The target is UPF0225 protein FHX52_1342 from Actinomycetes, or possibly one domain of it.

Target sequence: MTLGGGSRVVPEGELCPCDSTLPYAACCGPLVAGERLASTAEQLMRSRYTAYAVGEALHGWRTWHPATRPERVTPDPATTWTGLTVLRVEGGGEDDETGVVEFVARWREPSAGRGARTGELHEVSRFGRRAGRWLYVDGDVG

Starting nanobody (the binder), numbered sequentially along the chain: DVQLQASGGGSVQAGGSLRLSCVASQNISNRYLMGWYRQVPGSQRERVALILKESPDYAGSVEGRFTISRDNAKNSIYLQMNNLKPEDSAVYYCRAATFPAYWGQGTQVTVSS

Modelled complex:
């Protein structure tokens, strides 16, 4: 349940959680569902964000480069991802072998006491192509 | 990605103290939420203590007894647990709100009466 738990059905026509301004079905949906592979590093990064936002954490783990992938990832289901801003993309195009995507992801979480907190995560993520597939390698949090 | 390593658990008698440590694999600025959770078998994980910048936040059951702190130079957070009670027995986990957020291995705390 925790790794794949908490999945939600995204209504037809709903905008993609990754804030691309496209409908989910025309943006990250097919990637999260495993129906298409990402063509670019940015597309992969957006699909990984969206997968966590909609509770499909296995997409995130399966698109992690095996050389850097941790043994286990158990996302906290109480985290609500509330927005994404892509700041910079270097390389990662259809003909490239590596890429970098810098982004800010916003979140909301319950406090230990009462109420909730909000915040941001800033990451510079590195991607590589392996056997024709874009994969997340690692990233610097700052 | 950030990996986390929790340590410092053990067995103590009620009224005792323990200090838990959690080391991150890379430097995490103080603007990231970090914290401690605990879980007994058969229950959901409970938020124990969280810290964002210098602003700690505690579950009511531990307020006044536990203190969370961070040392950015060592990429670490700590949980000082004083006046421990048998109901504090649990596996304690540390977590950072990174993307994707993930959990470290837990450390067992056992408090005997």
């Amino acid at each position: 349940m925790t790794l794949g738990g908490g999945s939600r059905v995204v209504p037809e026509g709903e905008l993609c959680p990754c804030d691309s301004t496209l409908p989910y079905a025309a943006c990250c949906g097919p990637l999260v569902a495993g129906e298409r592979l990402a063509s670019t590093a940015e597309q992969l990064m957006r699909s990984r964000y969206t997968a966590y936002a909609v509770g499909e954490a296995l997409h995130g783990w399966r698109t992690w480069h095996p050389a850097t992938r941790p043994e286990r990832v158990t996302p906290d289901p109480a985290t609500t991802w509330t927005g994404l801003t892509v700041l910079r993309v270097e390389g990662g195009g259809e003909d490239d072998e590596t890429g970098v995507v810098e982004f800010v992801a916003r979140w909301r979480e319950p406090s230990a006491g009462r109420g909730a907190r909000t915040g941001e995560l800033h990451e510079v993520s590195r991607f590589g192509r392996r056997a024709g597939r874009w994969l997340y390698v690692d990233g610097d949090v700052g | 990605d950030v990996q986390l390593q929790a340590s410092g658990g053990g067995s103590v008698q009620a009224g005792g103290s323990l200090r838990l440590s959690c080391v991150a694999s890379q430097n995490i600025s103080n603007r990231y939420l970090m914290g401690w959770y605990r879980q007994v078998p058969g229950s959901q994980r409970e938020r124990v203590a969280l810290i964002l910048k210098e602003s700690p936040d505690y579950a009511g059951s531990v307020e006044g007894r536990f203190t969370i702190s961070r040392d950015n130079a060592k990429n670490s957070i700590y949980l000082q647990m004083n006046n421990l009670k048998p109901e504090d027995s649990a596996v304690y986990y540390c977590r950072a709100a990174t993307f994707p957020a993930y959990w470290g291995q837990g450390t067992q705390v056992t408090v005997s009466s």

Every structure and every change in binding described here is a computed prediction, not a measurement.

## Candidate 1

How does F99R, in the binder's CDR3, compare with the starting design?

Result: It ranks worse. F99 sits among the target's Y49, Y52, W81, F103 and L121, whereas the arginine variant cannot be placed reliably. This hydrophobic, largely aromatic pocket probably accommodates a charge poorly.

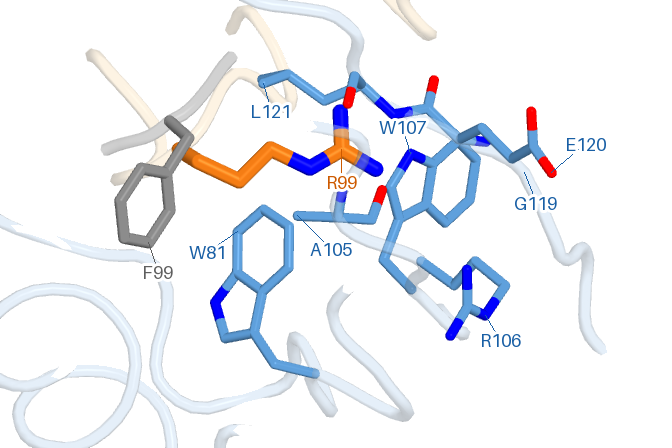
F99R overlaid on the earlier pose near target W81, W107 and L121, with the old side chain gray, the new one orange and target residues blue. Here and below, any dashes link polar atoms that lie close in one sampled model; the text counts only contacts that most of the models share.

## Candidate 2

What happens with R31M/F99Y, in CDR1 and CDR3?

Result: The binder is less likely to bind, by the model, and its pose is uncertain. Methionine cannot make R31's side-chain hydrogen bond to the backbone of target G142, and tyrosine adds a hydroxyl to a ring that occupied a hydrophobic pocket. Either could be responsible.

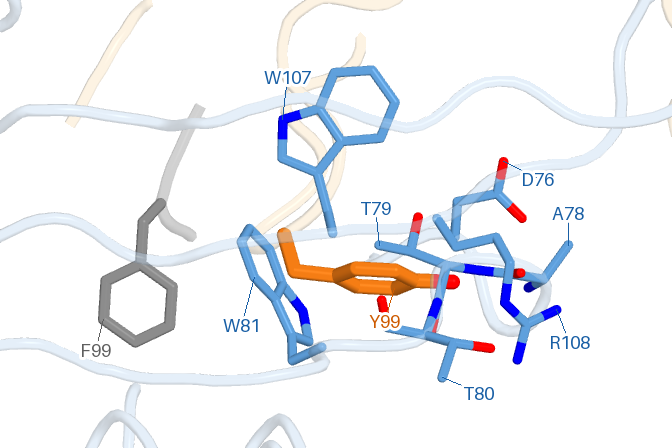
F99Y overlaid on the earlier pose near target T79, W81 and W107.

## Candidate 3

How does F99L fare in CDR3?

Result: The modelled interface improves, making this the current lead. Leucine keeps phenylalanine's contacts with target Y49, Y52, W81 and F103, though not L121. Binder A101 gains contact with target D76, while V2 loses target V141. A smaller nonpolar side chain may settle into the pocket more easily.

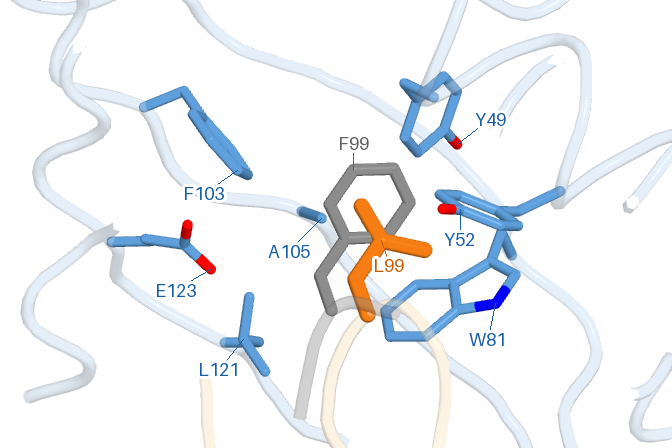
F99L with target Y49, Y52, W81, F103 and L121.

## Candidate 4

What does Y32S do in CDR1?

Result: It ranks better and joins F99L in the current lead. Y32 rested against target L121 and V141 and hydrogen-bonded to the backbone of H122 and G142. Serine only grazes L121 and V141, so the contacts do not explain the gain.

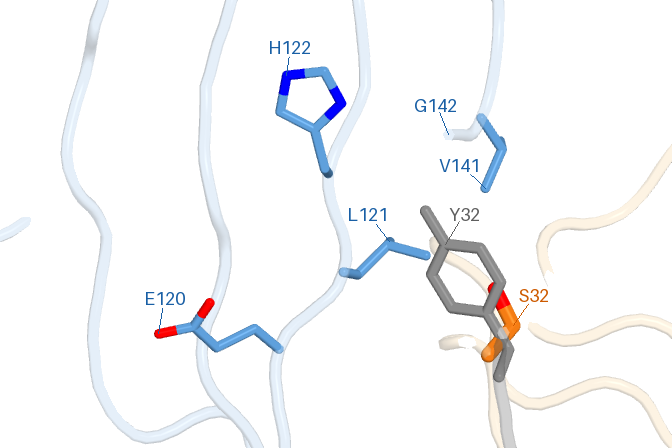
Y32S with target L121, H122, V141 and G142.

## Candidate 5

How does R31Y/D57Q, in CDR1 and CDR2, compare with the current lead?

Result: It ranks far worse, with no dependable pose. Binder R31 hydrogen-bonded to the backbone of target G142. D57 bonded to the backbone of the target's A112 and G113 and formed a salt bridge with R117, which neutral glutamine cannot reproduce. The effects of the two replacements cannot be separated.

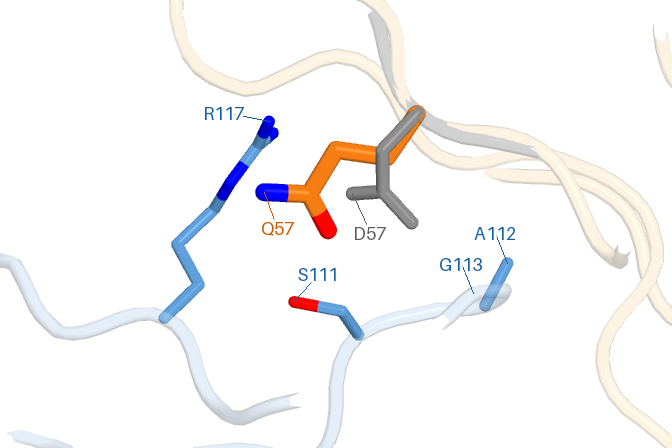
D57Q overlaid on the earlier pose near target S111, A112, G113 and R117.

## Candidate 6

What is the effect of L52H in CDR2?

Result: By the model, binding becomes more likely, and the replacement enters the current lead. Leucine touched target W107 and R117, while histidine keeps only W107. Binder S29 also gains a backbone hydrogen bond with target V141. A flat, polar ring may suit this mixed aromatic and charged surface.

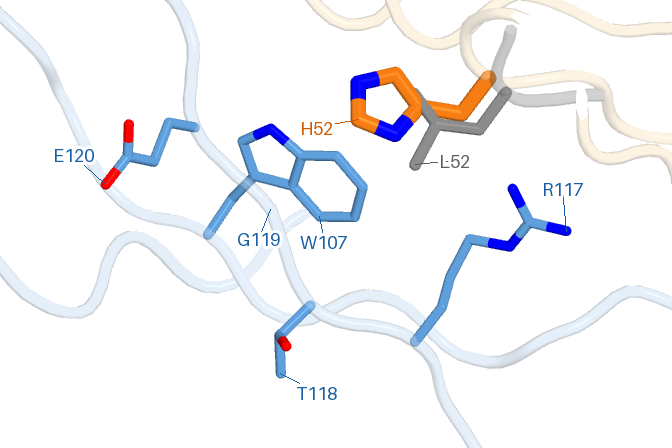
L52H with target W107, R117 and E120.

## Candidate 7

Where does P56K, in CDR2, rank?

Result: It ranks about the same and is not carried forward. Proline and lysine both merely brush target R117, suggesting that this side chain contributes little. Binder W103 loses a hydrogen bond to target D76 without evident cost.

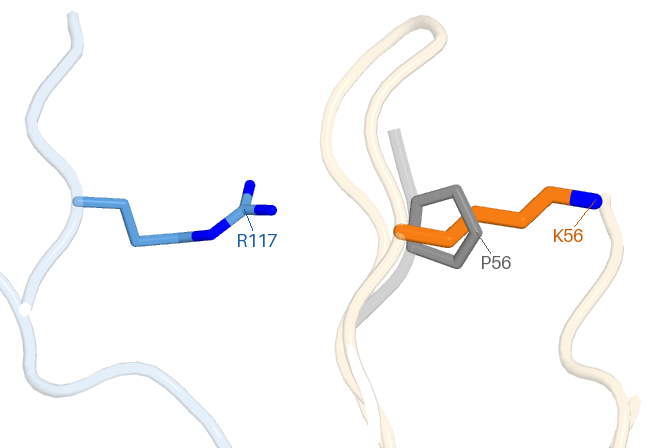
P56K beside target R117.

## Candidate 8

What follows from A97M in CDR3?

Result: The modelled interface deteriorates sharply. Alanine made only glancing contact with target T79, W81, E109 and L121. Methionine presses against T79, W81 and W107, but the binder shifts, and its L33, R47 and L50 lose contact with target E109, A112 and S111, respectively. The longer side chain seems to wedge the surfaces out of alignment.

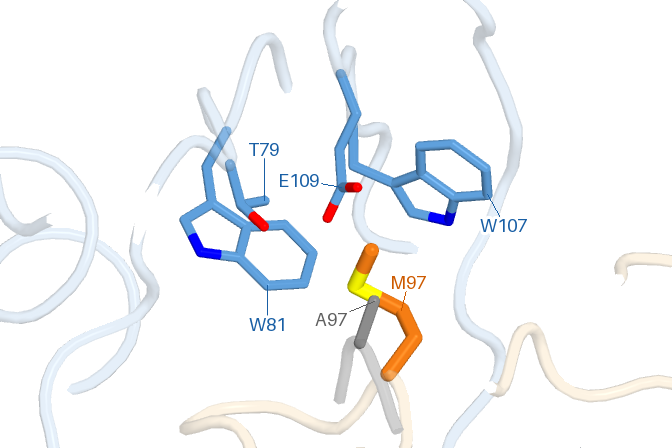
A97M with target T79, W81, W107 and E109.

## Candidate 9

How does the model respond to R95H in CDR3?

Result: The candidate ranks far worse. Arginine formed salt bridges with target D76 and E109 and a hydrogen bond with T79. Histidine only hydrogen-bonds to D76, and binder R47 loses target P110 and A112. Shorter and mostly neutral, histidine probably cannot span the acidic pair.

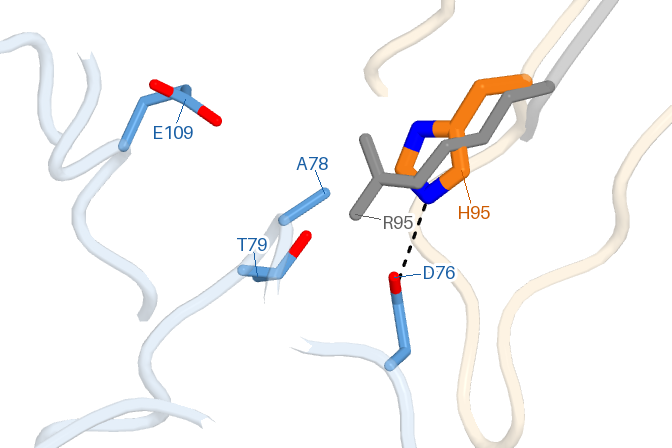
R95H with target D76, T79 and E109.

## Candidate 10

How does D57G play out in CDR2?

Result: The binder is much less likely to bind, by the model. Glycine gives up aspartate's contact with target S111, its hydrogen bonds to the backbone of A112 and G113, and its salt bridge with R117. A new hydrogen bond from the backbone of binder P56 to R117 apparently cannot compensate. The carboxylate seems to anchor this target loop.

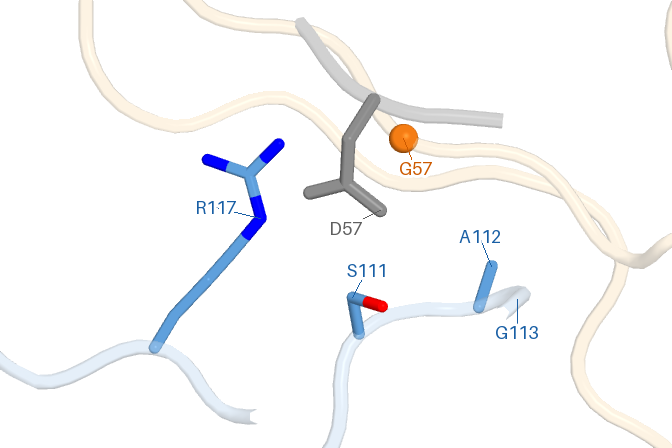
D57G with target S111, A112, G113 and R117.

## Candidate 11

What does L33W do in CDR1?

Result: It ranks far below the current lead. Leucine lay against target W107 and E109, but with tryptophan the model finds no convincing arrangement. The large ring may not fit there.

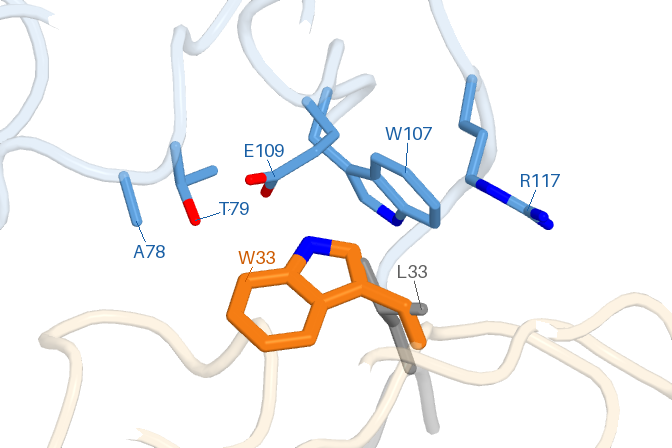
L33W with target W107, E109 and R117.

## Candidate 12

How does L33G fare at the same position?

Result: The modelled interface deteriorates greatly. Glycine scarcely reaches target W107 and loses E109. Binder L50 trades target S111 for W107 and R117, and R47 loses target P110 and A112. Removing the side chain probably leaves a gap around which the interface rearranges.

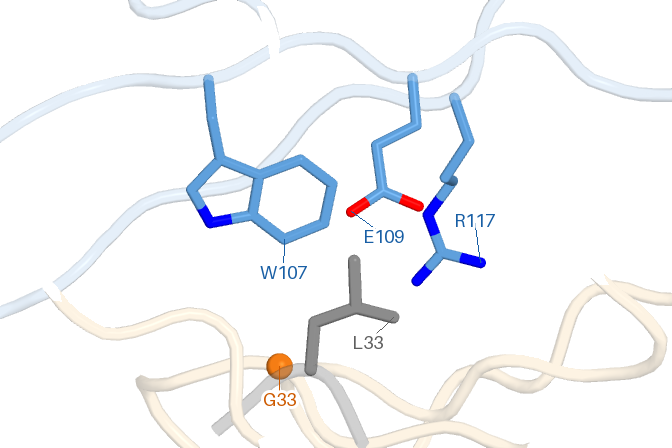
L33G with target W107, E109 and R117.

## Candidate 13

And what of L33H?

Result: This too ranks far worse. Where leucine met target W107 and E109, histidine yields no trustworthy pose, and so no contacts to interpret. Its rigid ring may be the wrong shape for the space.

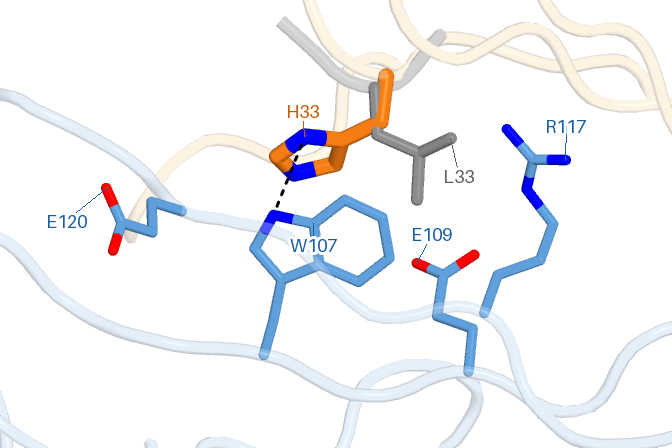
L33H with target W107, E109, R117 and E120.

## Candidate 14

What comes of L33N/P56A, in CDR1 and CDR2?

Result: The modelled interface improves, and both replacements join the current lead. Asparagine keeps leucine's contact with target W107 and adds hydrogen bonds to E109 and R117. A56 has no lasting target contact, where proline skimmed R117. Binder H52 gains a hydrogen bond to the backbone of target E120, while those from R47, S55 and W103 to the target disappear.

Asparagine is close to leucine in size and can both donate and accept hydrogen bonds, which could explain why it differs from tryptophan, glycine and histidine. Neither replacement is tested alone, however, so the gain belongs to the pair.

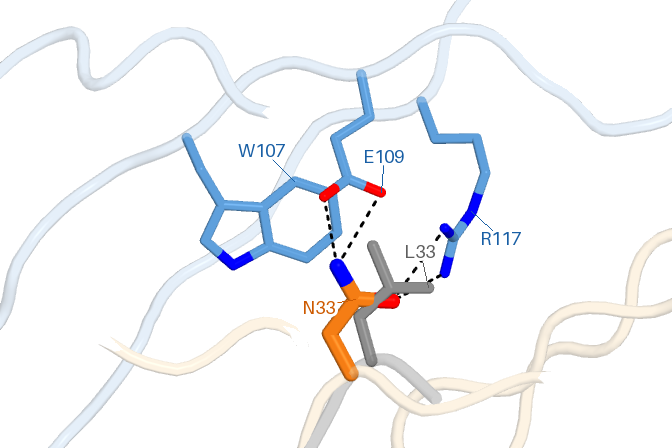
L33N with target W107, E109 and R117.

## Candidate 15

How does L50Y/R95K, in CDR2 and CDR3, compare?

Result: By the model, binding is far less likely, and the pose is unresolved. Binder L50 nestled against target S111, A112 and R117, where tyrosine may be too bulky. Lysine keeps R95's charge but lacks the broad guanidinium group that engaged target D76, E109 and T79. Either replacement, or both, could account for the decline.

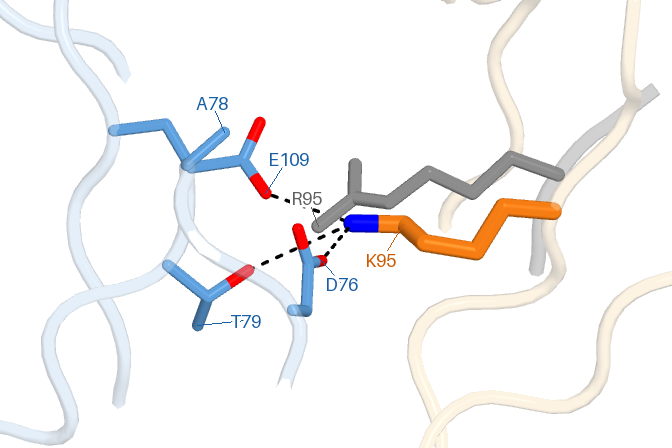
R95K with target D76, T79 and E109.

## Candidate 16

What is the effect of Y58L in CDR2?

Result: The ranking is essentially unchanged, and the current lead stays. Y58 met target G113 through a hydrogen bond between backbones. With leucine that bond fades to slight contact, while binder A59 gains contact with target A112. These changes may offset each other.

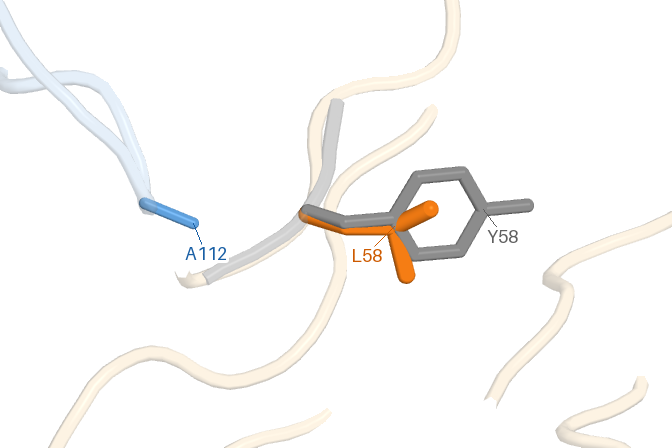
Y58L beside target A112.

## What this target wants

The best design is candidate 14, carrying Y32S/L33N/L52H/P56A/F99L. It ranks far better than the start, and its interface is predicted with confidence.

Final sequence: DVQLQASGGGSVQAGGSLRLSCVASQNISNRSNMGWYRQVPGSQRERVALIHKESADYAGSVEGRFTISRDNAKNSIYLQMNNLKPEDSAVYYCRAATLPAYWGQGTQVTVSS

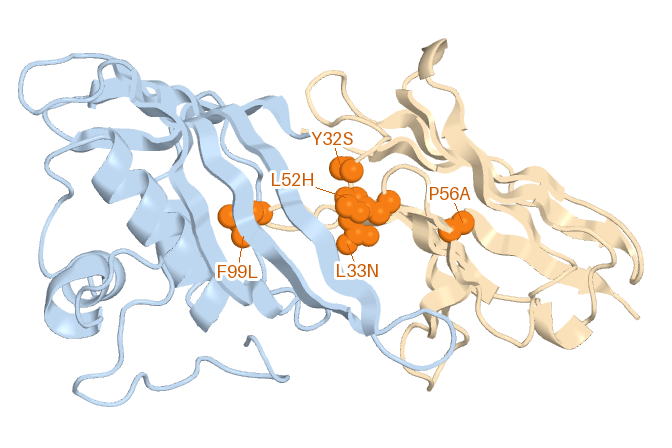
The final complex, with the target pale blue, the binder pale orange and side chains that differ from the start as orange spheres.

In CDR3, the predictions favor a compact hydrophobic residue, leucine, at binder position 99, facing target Y49, Y52, W81 and F103. Beside it, binder P100 meets target Y52, W64 and V73. Position 97 does better with small alanine, and position 95 with arginine, which links target D76 and E109.

Around target W107, the predictions favor moderately sized polar side chains: histidine at binder position 52 and asparagine at 33, the latter tested only with P56A. Aspartate at 57 holds the target loop at S111 and A112, supported by binder R47 and L50. Serine is preferred to tyrosine at 32, while the side chains at 56 and 58 appear to matter less.

The predictions argue against arginine at 99, added bulk at 97, histidine at 95, glycine at 57, and either a ring or glycine at 33.